Student: What is the target?

Tutor: YbeY, a bacterial endoribonuclease.

Student: Its sequence is: MKAHIVDYVDFLSKQKQRKLINRIKLILKYLRLSSNKDLCITFIDDKGMRKLNSTYRGIKRTTDVLSFPQDGPDTQSLGDIIISIDTAKRHARFYKISLQREIMKLIIHGILHILGYDHKKKNDASKMKKKEKELVHLINLN

The starting binder, a 90-residue miniprotein, is: MTPEERAKSDVQRVFRELIRMVLAGEIDSVKPSGDDQLRVRKKGMSAEELARMIREIAPDQEVEPDPDGSVVIRFESKNVPSFIKQMERP

Where does it sit?

Tutor: Across the target's helix around Tyr56, strands bearing Phe68 and Asp80, and the loop around Gln70. Structures and changes in binding are all computed here, not measured. Each trial alters the baseline, the best binder so far, and only improvements carry forward.

Student: Tighter or looser binding after Leu23Tyr + Ala24Pro?

Tutor: Looser, by prediction. In the binder's first helix, Leu23 packs against target Ile44 and Ile82, while Ala24 grazes target Tyr8. The variant has no reliable pose. Tyrosine may crowd the patch, or proline may distort the helix.

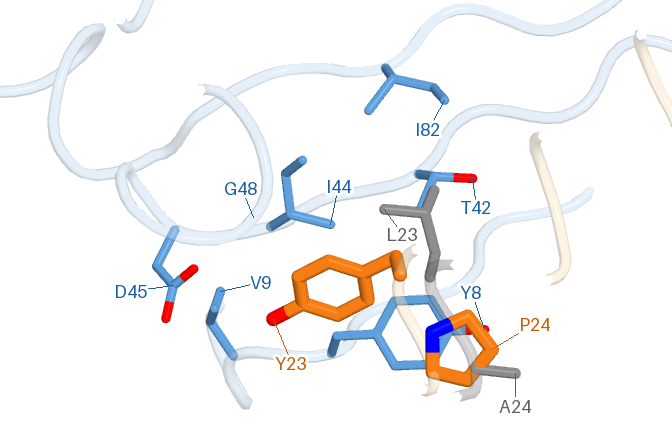
Leu23Tyr + Ala24Pro near target Tyr8, Ile44 and Ile82, with old side chains gray, new ones orange and target residues blue. Dashes in these pictures mark polar contacts in a single prediction; the description keeps to bonds found in a majority of the models.

Student: Assess whether Arg20Asn + Asp28Trp damages binding.

Tutor: It does; predicted binding suffers, and placement becomes uncertain. Asparagine cannot reproduce Arg20's salt bridge with target Asp80. Asp28, in the binder's first strand, only brushes target Lys51 and Thr55, and tryptophan adds considerable bulk. Either could be responsible.

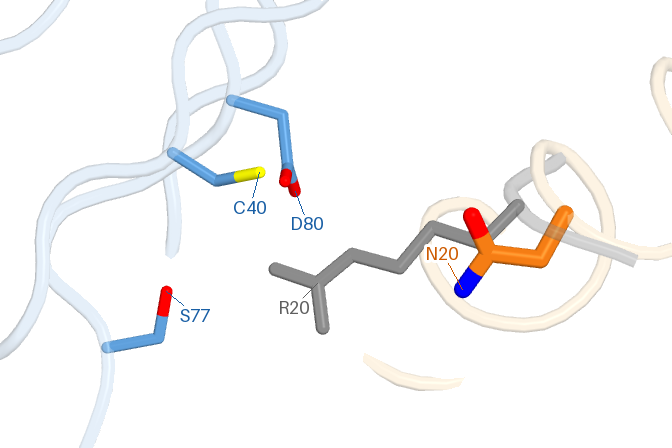
Arg20Asn with target Cys40, Ser77 and Asp80.

Student: My colleague thinks Arg16Tyr + Leu23Ile binds more poorly than the baseline. Is that true?

Tutor: Yes, the prediction agrees. Arg16, on the first helix, hydrogen-bonds to target Gln70 and Ser77 and pairs with target Asp80. Tyrosine lacks that charge, while isoleucine preserves the greasy character of position 23. I suspect the arginine's loss, though no dependable pose confirms it.

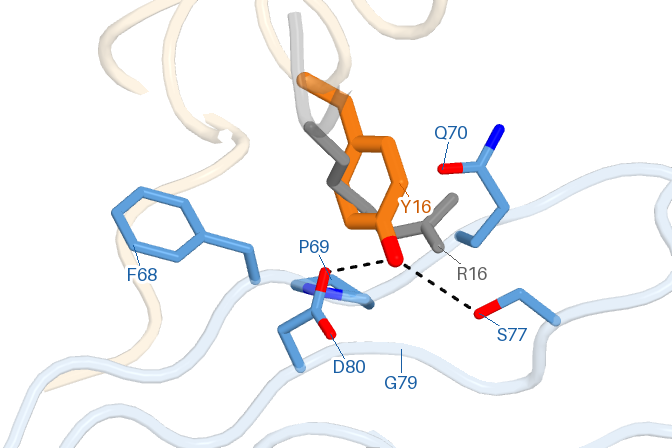
Arg16Tyr with target Gln70, Ser77 and Asp80.

Student: Does Phe15Tyr + Arg89Lys tighten or loosen binding?

Tutor: It is predicted to loosen it greatly, leaving no clear pose. Phe15, on the first helix, packs against target Tyr56 and Phe68, where an added hydroxyl might be buried without a partner. Arg89, in the binder's tail, only skims target Val65 and Leu66. Neither substitution is isolated.

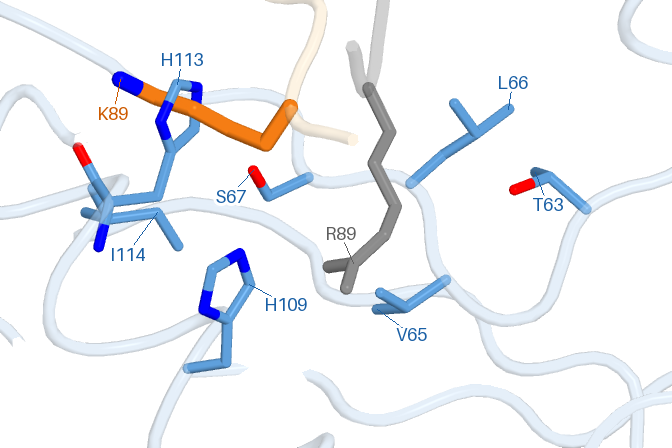
Arg89Lys, overlaid on the earlier pose, near target Val65, Leu66 and Ser67.

Student: Does Arg20Leu + Val30Leu damage binding?

Tutor: It does; modelled binding weakens, without a trustworthy pose. Leucine cannot form Arg20's salt bridge with target Asp80, and it enlarges the strand residue Val30, which lightly touches target Thr55 and Tyr56. Their effects cannot be separated.

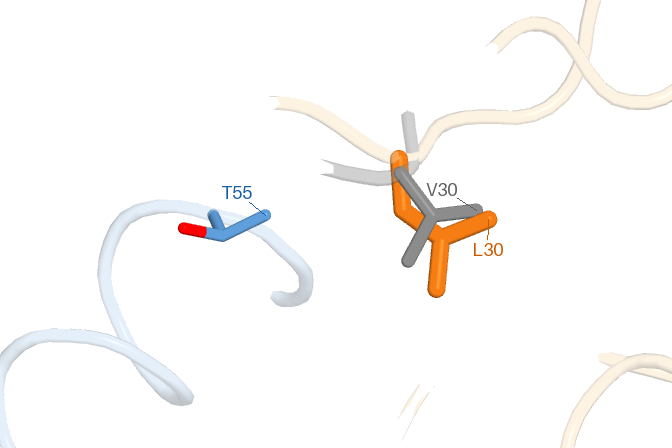
Val30Leu beside target Thr55.

Student: Is my colleague right that Arg16Tyr + Leu23Arg trails the baseline?

Tutor: Yes, predicted binding is far poorer, and the pose is unresolved. The earlier Arg16Tyr variant, with isoleucine at 23, loses less, suggesting that a charge is unwelcome beside target Ile44 and Ile82.

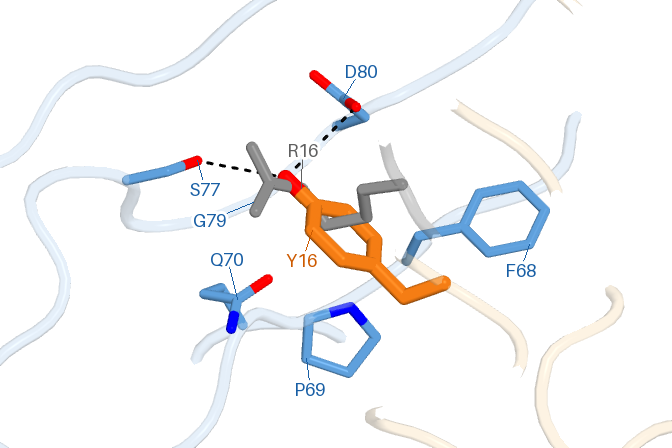
Arg16Tyr with target Phe68, Gln70 and Asp80.

Student: Tighter or looser after Ala24Glu?

Tutor: Tighter, as computed, so this becomes the baseline. Alanine scarcely reaches target Tyr8, whereas the longer glutamate packs against it and forms a hydrogen bond, plausibly explaining the gain. Binder Arg20 loses its salt bridge meanwhile, so that bridge seems dispensable here.

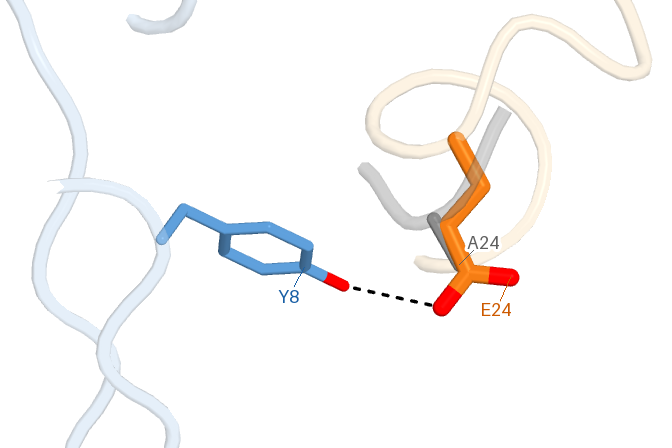
Ala24Glu beside target Tyr8.

Student: Assess whether Glu88Ile + Pro90Glu harms binding.

Tutor: It does; predicted binding declines. In the tail, position 88 extends its packing from target Arg57 to Tyr56 and Phe68. Glu90, unlike the unengaged proline, pairs with target Arg57 and hydrogen-bonds to Thr63. However, binder Gln12 loses contacts with target Gln70 and Asp71, and binder Phe15 leaves target Phe68. Those losses may outweigh the gains.

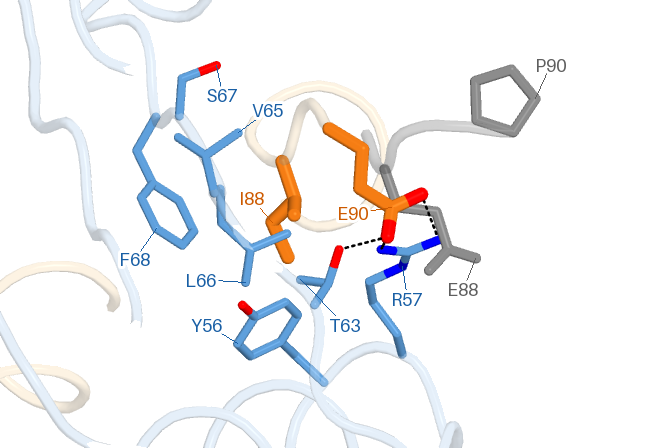
Glu88Ile + Pro90Glu near target Tyr56, Arg57, Thr63 and Phe68, with the old binder overlaid on the new pose.

Student: My colleague expects Val22Phe + Pro90Glu to bind more poorly. Your opinion?

Tutor: No, it is predicted to bind more strongly, and both carry forward. On the first helix, Phe22 retains valine's packing against target Lys51 and Leu52 and reaches Thr55. Binder Val30 gains a backbone hydrogen bond with target Tyr56. Glu90 merely grazes target His119, so the larger ring is the likelier contributor, though not isolated.

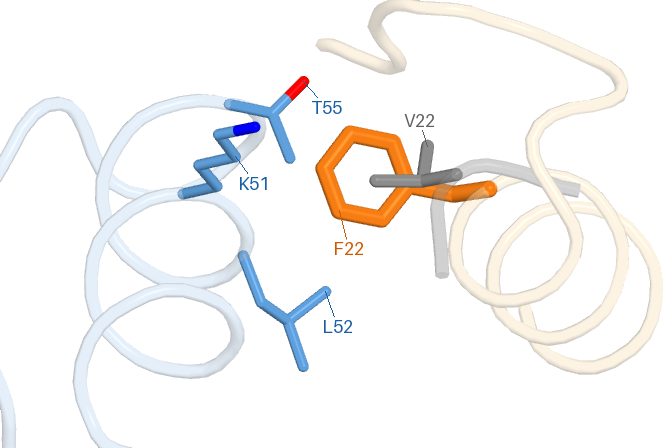
Val22Phe with target Lys51, Leu52 and Thr55.

Student: Tighter or looser with Ile84Met?

Tutor: Much looser, by prediction. Both side chains, on the binder's third helix, barely reach target Tyr56, so local contacts don't explain it. Farther away, binder Ser9 and Arg16 lose contacts with target Gln70; perhaps flexible methionine supports the binder's arrangement less well.

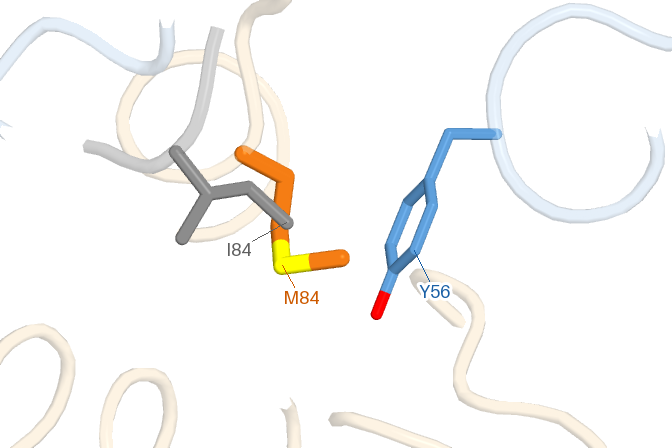
Ile84Met beside target Tyr56, with the old binder overlaid on the new pose.

Student: Does Ser9Ala + Glu24Ala + Glu88Ile damage binding?

Tutor: It doesn't; predicted binding improves, and all three enter the baseline. On the first helix, Ala9 keeps only serine's backbone hydrogen bond to target Gln70, and Ala24 surrenders the bond to target Tyr8. Ile88 replaces a marginal glutamate and packs against target Tyr56, Arg57, Leu66 and Phe68, a largely hydrophobic surface. The pose shifts too, so credit is uncertain. Glu88Ile and Glu90 together fare worse earlier, so context seems to matter.

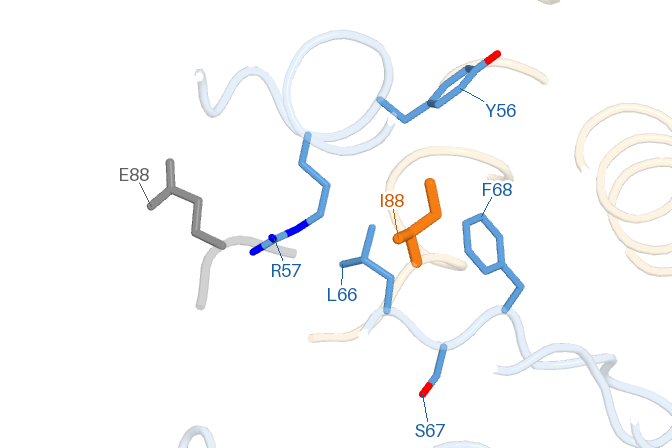
Glu88Ile with target Tyr56, Arg57, Leu66 and Phe68, the old binder overlaid on the new pose.

Student: Is Phe22Arg + Asp28Ser + Glu90Lys poorer than the baseline, as my colleague thinks?

Tutor: Yes, far poorer in the prediction. Arg22 trades packing against target Lys51 and Leu52 for a hydrogen bond to Thr55, and Ser28 loses a faint contact. Glu90 by now pairs with target Arg57 and bonds to Thr63; lysine abandons both for a salt bridge with target Asp64. The new partners apparently fail to compensate.

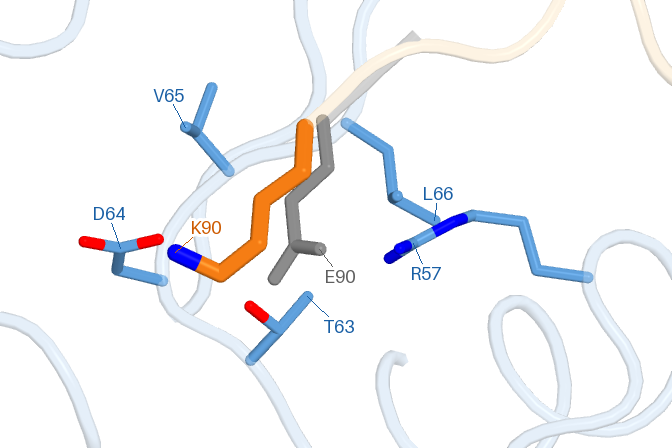
Glu90Lys with target Arg57, Thr63 and Asp64.

Student: Tighter or looser after Glu90Leu alone?

Tutor: Predicted binding is much looser. Leucine still packs against target Arg57 and Thr63, and adds Leu66, but cannot make the salt bridge or side-chain hydrogen bond. The carboxylate therefore seems valuable, despite lying near the like-charged target Asp64.

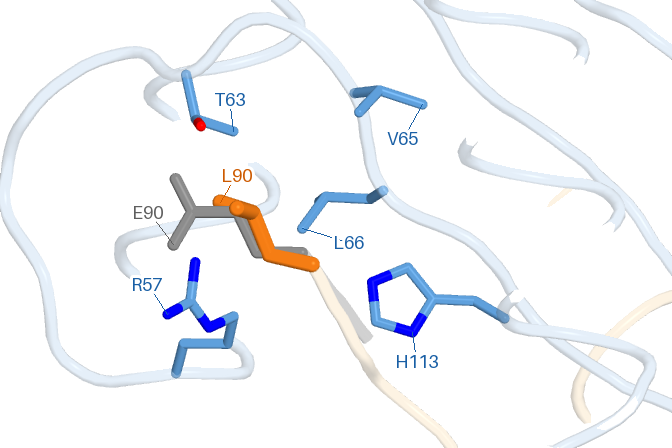
Glu90Leu with target Arg57, Thr63 and Leu66.

Student: Assess whether Glu17Ile + Leu23Ile hurts binding.

Tutor: It doesn't; modelled binding improves, and both are kept. First-helix position 17 has no lasting target contact either way. Ile23 stays against target Tyr8 and Ile82 while exchanging Ile44 for Leu52, and binder Ile19 gains target Phe68. The branched shape may fit better, although position 17 could act indirectly. This also points toward Arg16Tyr as the trouble in its earlier pairing with Leu23Ile.

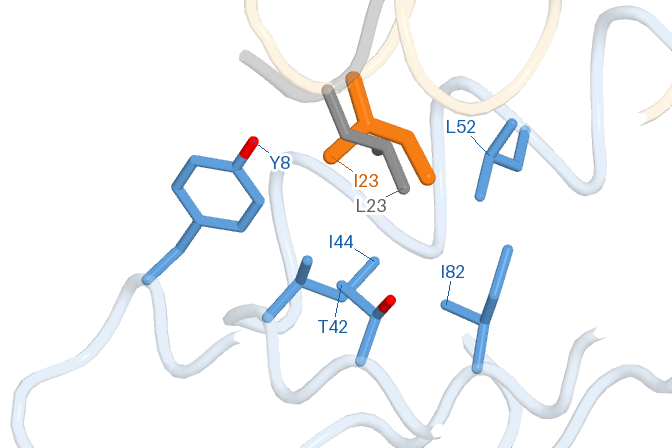
Leu23Ile with target Tyr8, Ile44, Leu52 and Ile82.

Student: My colleague suspects Arg16Glu + Arg89Phe binds more poorly. Is that so?

Tutor: Yes, predicted binding falls sharply, with no credible pose. Glutamate would face target Asp80 with the same charge, replacing an attraction with likely repulsion. Arg89, which packs against target His113 and bonds backbone to backbone with Ser67, also changes, so the blame may be shared.

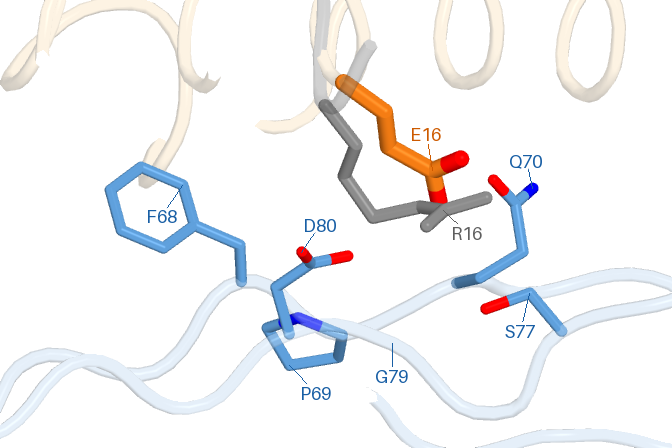
Arg16Glu, overlaid on the earlier pose, near target Gln70, Ser77 and Asp80.

Student: Tighter or looser after Gln12Gly + Lys43Glu + Ile88Pro?

Tutor: Far looser, as modelled. Glycine removes Gln12's hydrogen bonds to target Asp71 and may destabilize the first helix. Pro88 leaves target Tyr56 and Phe68, packing against Arg57 and Thr63. Loop position 43 makes no steady contact before or after. The pose shifts, plausibly because two anchors weaken together.

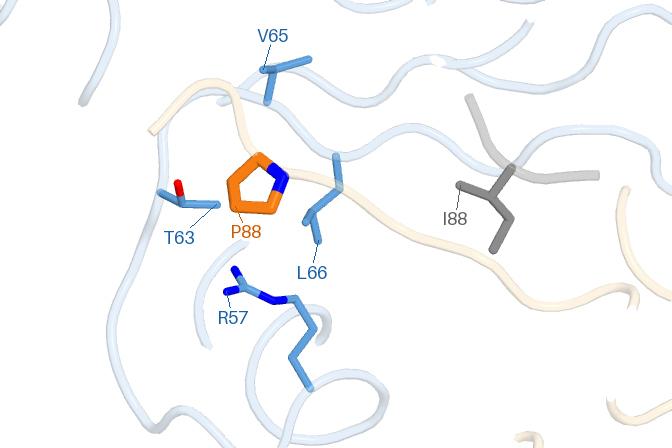
Ile88Pro near target Arg57 and Thr63, with the old binder overlaid on the new pose.

Student: Does Arg16Asn + Arg89Gln damage binding?

Tutor: It does; predicted binding suffers badly. Short, neutral Asn16 bonds to the backbone of target Phe68 but loses Gln70, Ser77 and Asp80. Gln89 preserves the contacts with target Ser67 and His113, even adding a hydrogen bond to the latter. Position 16 is thus the likelier cause.

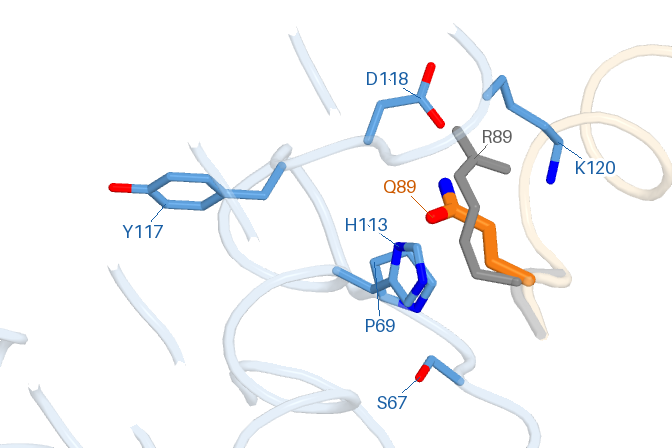
Arg89Gln with target Ser67, His113 and Lys120.

Student: Does Gln12Met + Met87Val + Ile88Val fall short of the baseline, as my colleague believes?

Tutor: Yes, by a wide predicted margin. Met12 cannot keep glutamine's hydrogen bonds to target Asp71. Val87, on the third helix, moves from target Phe68 and Pro69 to Ser67 and His113, while Val88 leaves target Tyr56 and Phe68. The smaller side chains probably cover those rings poorly, though no substitution is isolated.

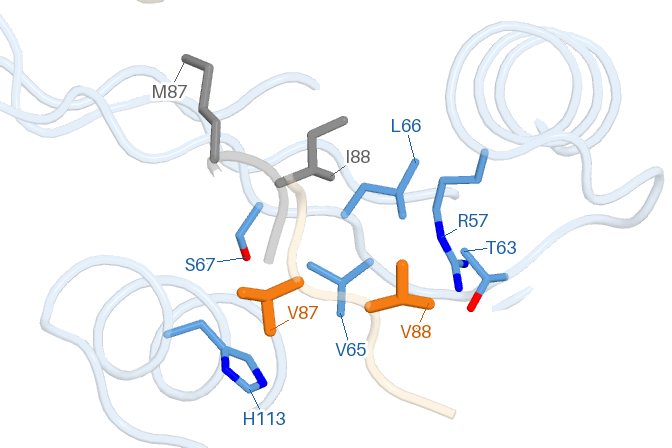
Met87Val + Ile88Val near target Arg57, Leu66, Ser67 and His113, with the old binder overlaid on the new pose.

Student: Which design is best overall?

Tutor: The one carrying Ser9Ala + Glu17Ile + Val22Phe + Leu23Ile + Glu88Ile + Pro90Glu, with position 24 back to alanine. It is predicted to bind far better than the start, with a confidently modelled interface.

Its sequence is: MTPEERAKADVQRVFRILIRMFIAGEIDSVKPSGDDQLRVRKKGMSAEELARMIREIAPDQEVEPDPDGSVVIRFESKNVPSFIKQMIRE

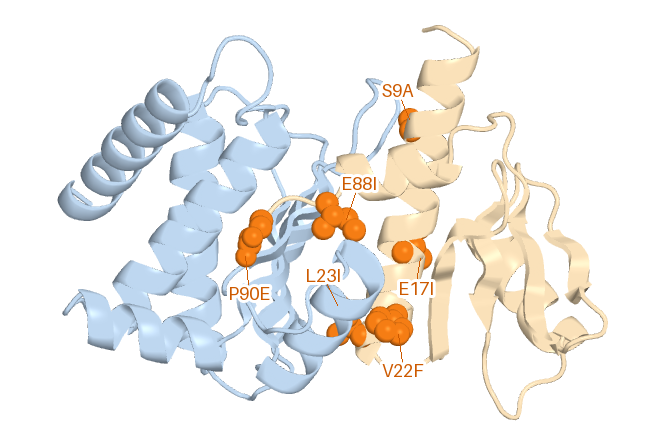
The final complex, target pale blue and binder pale orange, with side chains differing from the start as orange spheres.

Student: What does this target want from a binder?

Tutor: The predictions favor a hydrophobic center with polar anchors. Binder Phe15, Ile19, Met87 and Ile88 cover the surface around target Tyr56 and Phe68, while Phe22 and Ile23 extend over target Leu52. For anchors, they favor glutamine at 12 for target Asp71, arginine at 16 for target Gln70, Ser77 and Asp80, and glutamate at 90 for target Arg57 and Thr63.

They disfavor replacing those anchors, putting arginine at 22 or 23, shrinking 87 and 88, or placing proline or glycine in the first helix. Most of that evidence comes from combined substitutions; only the warnings against leucine at 90 and methionine at 84 rest on single ones.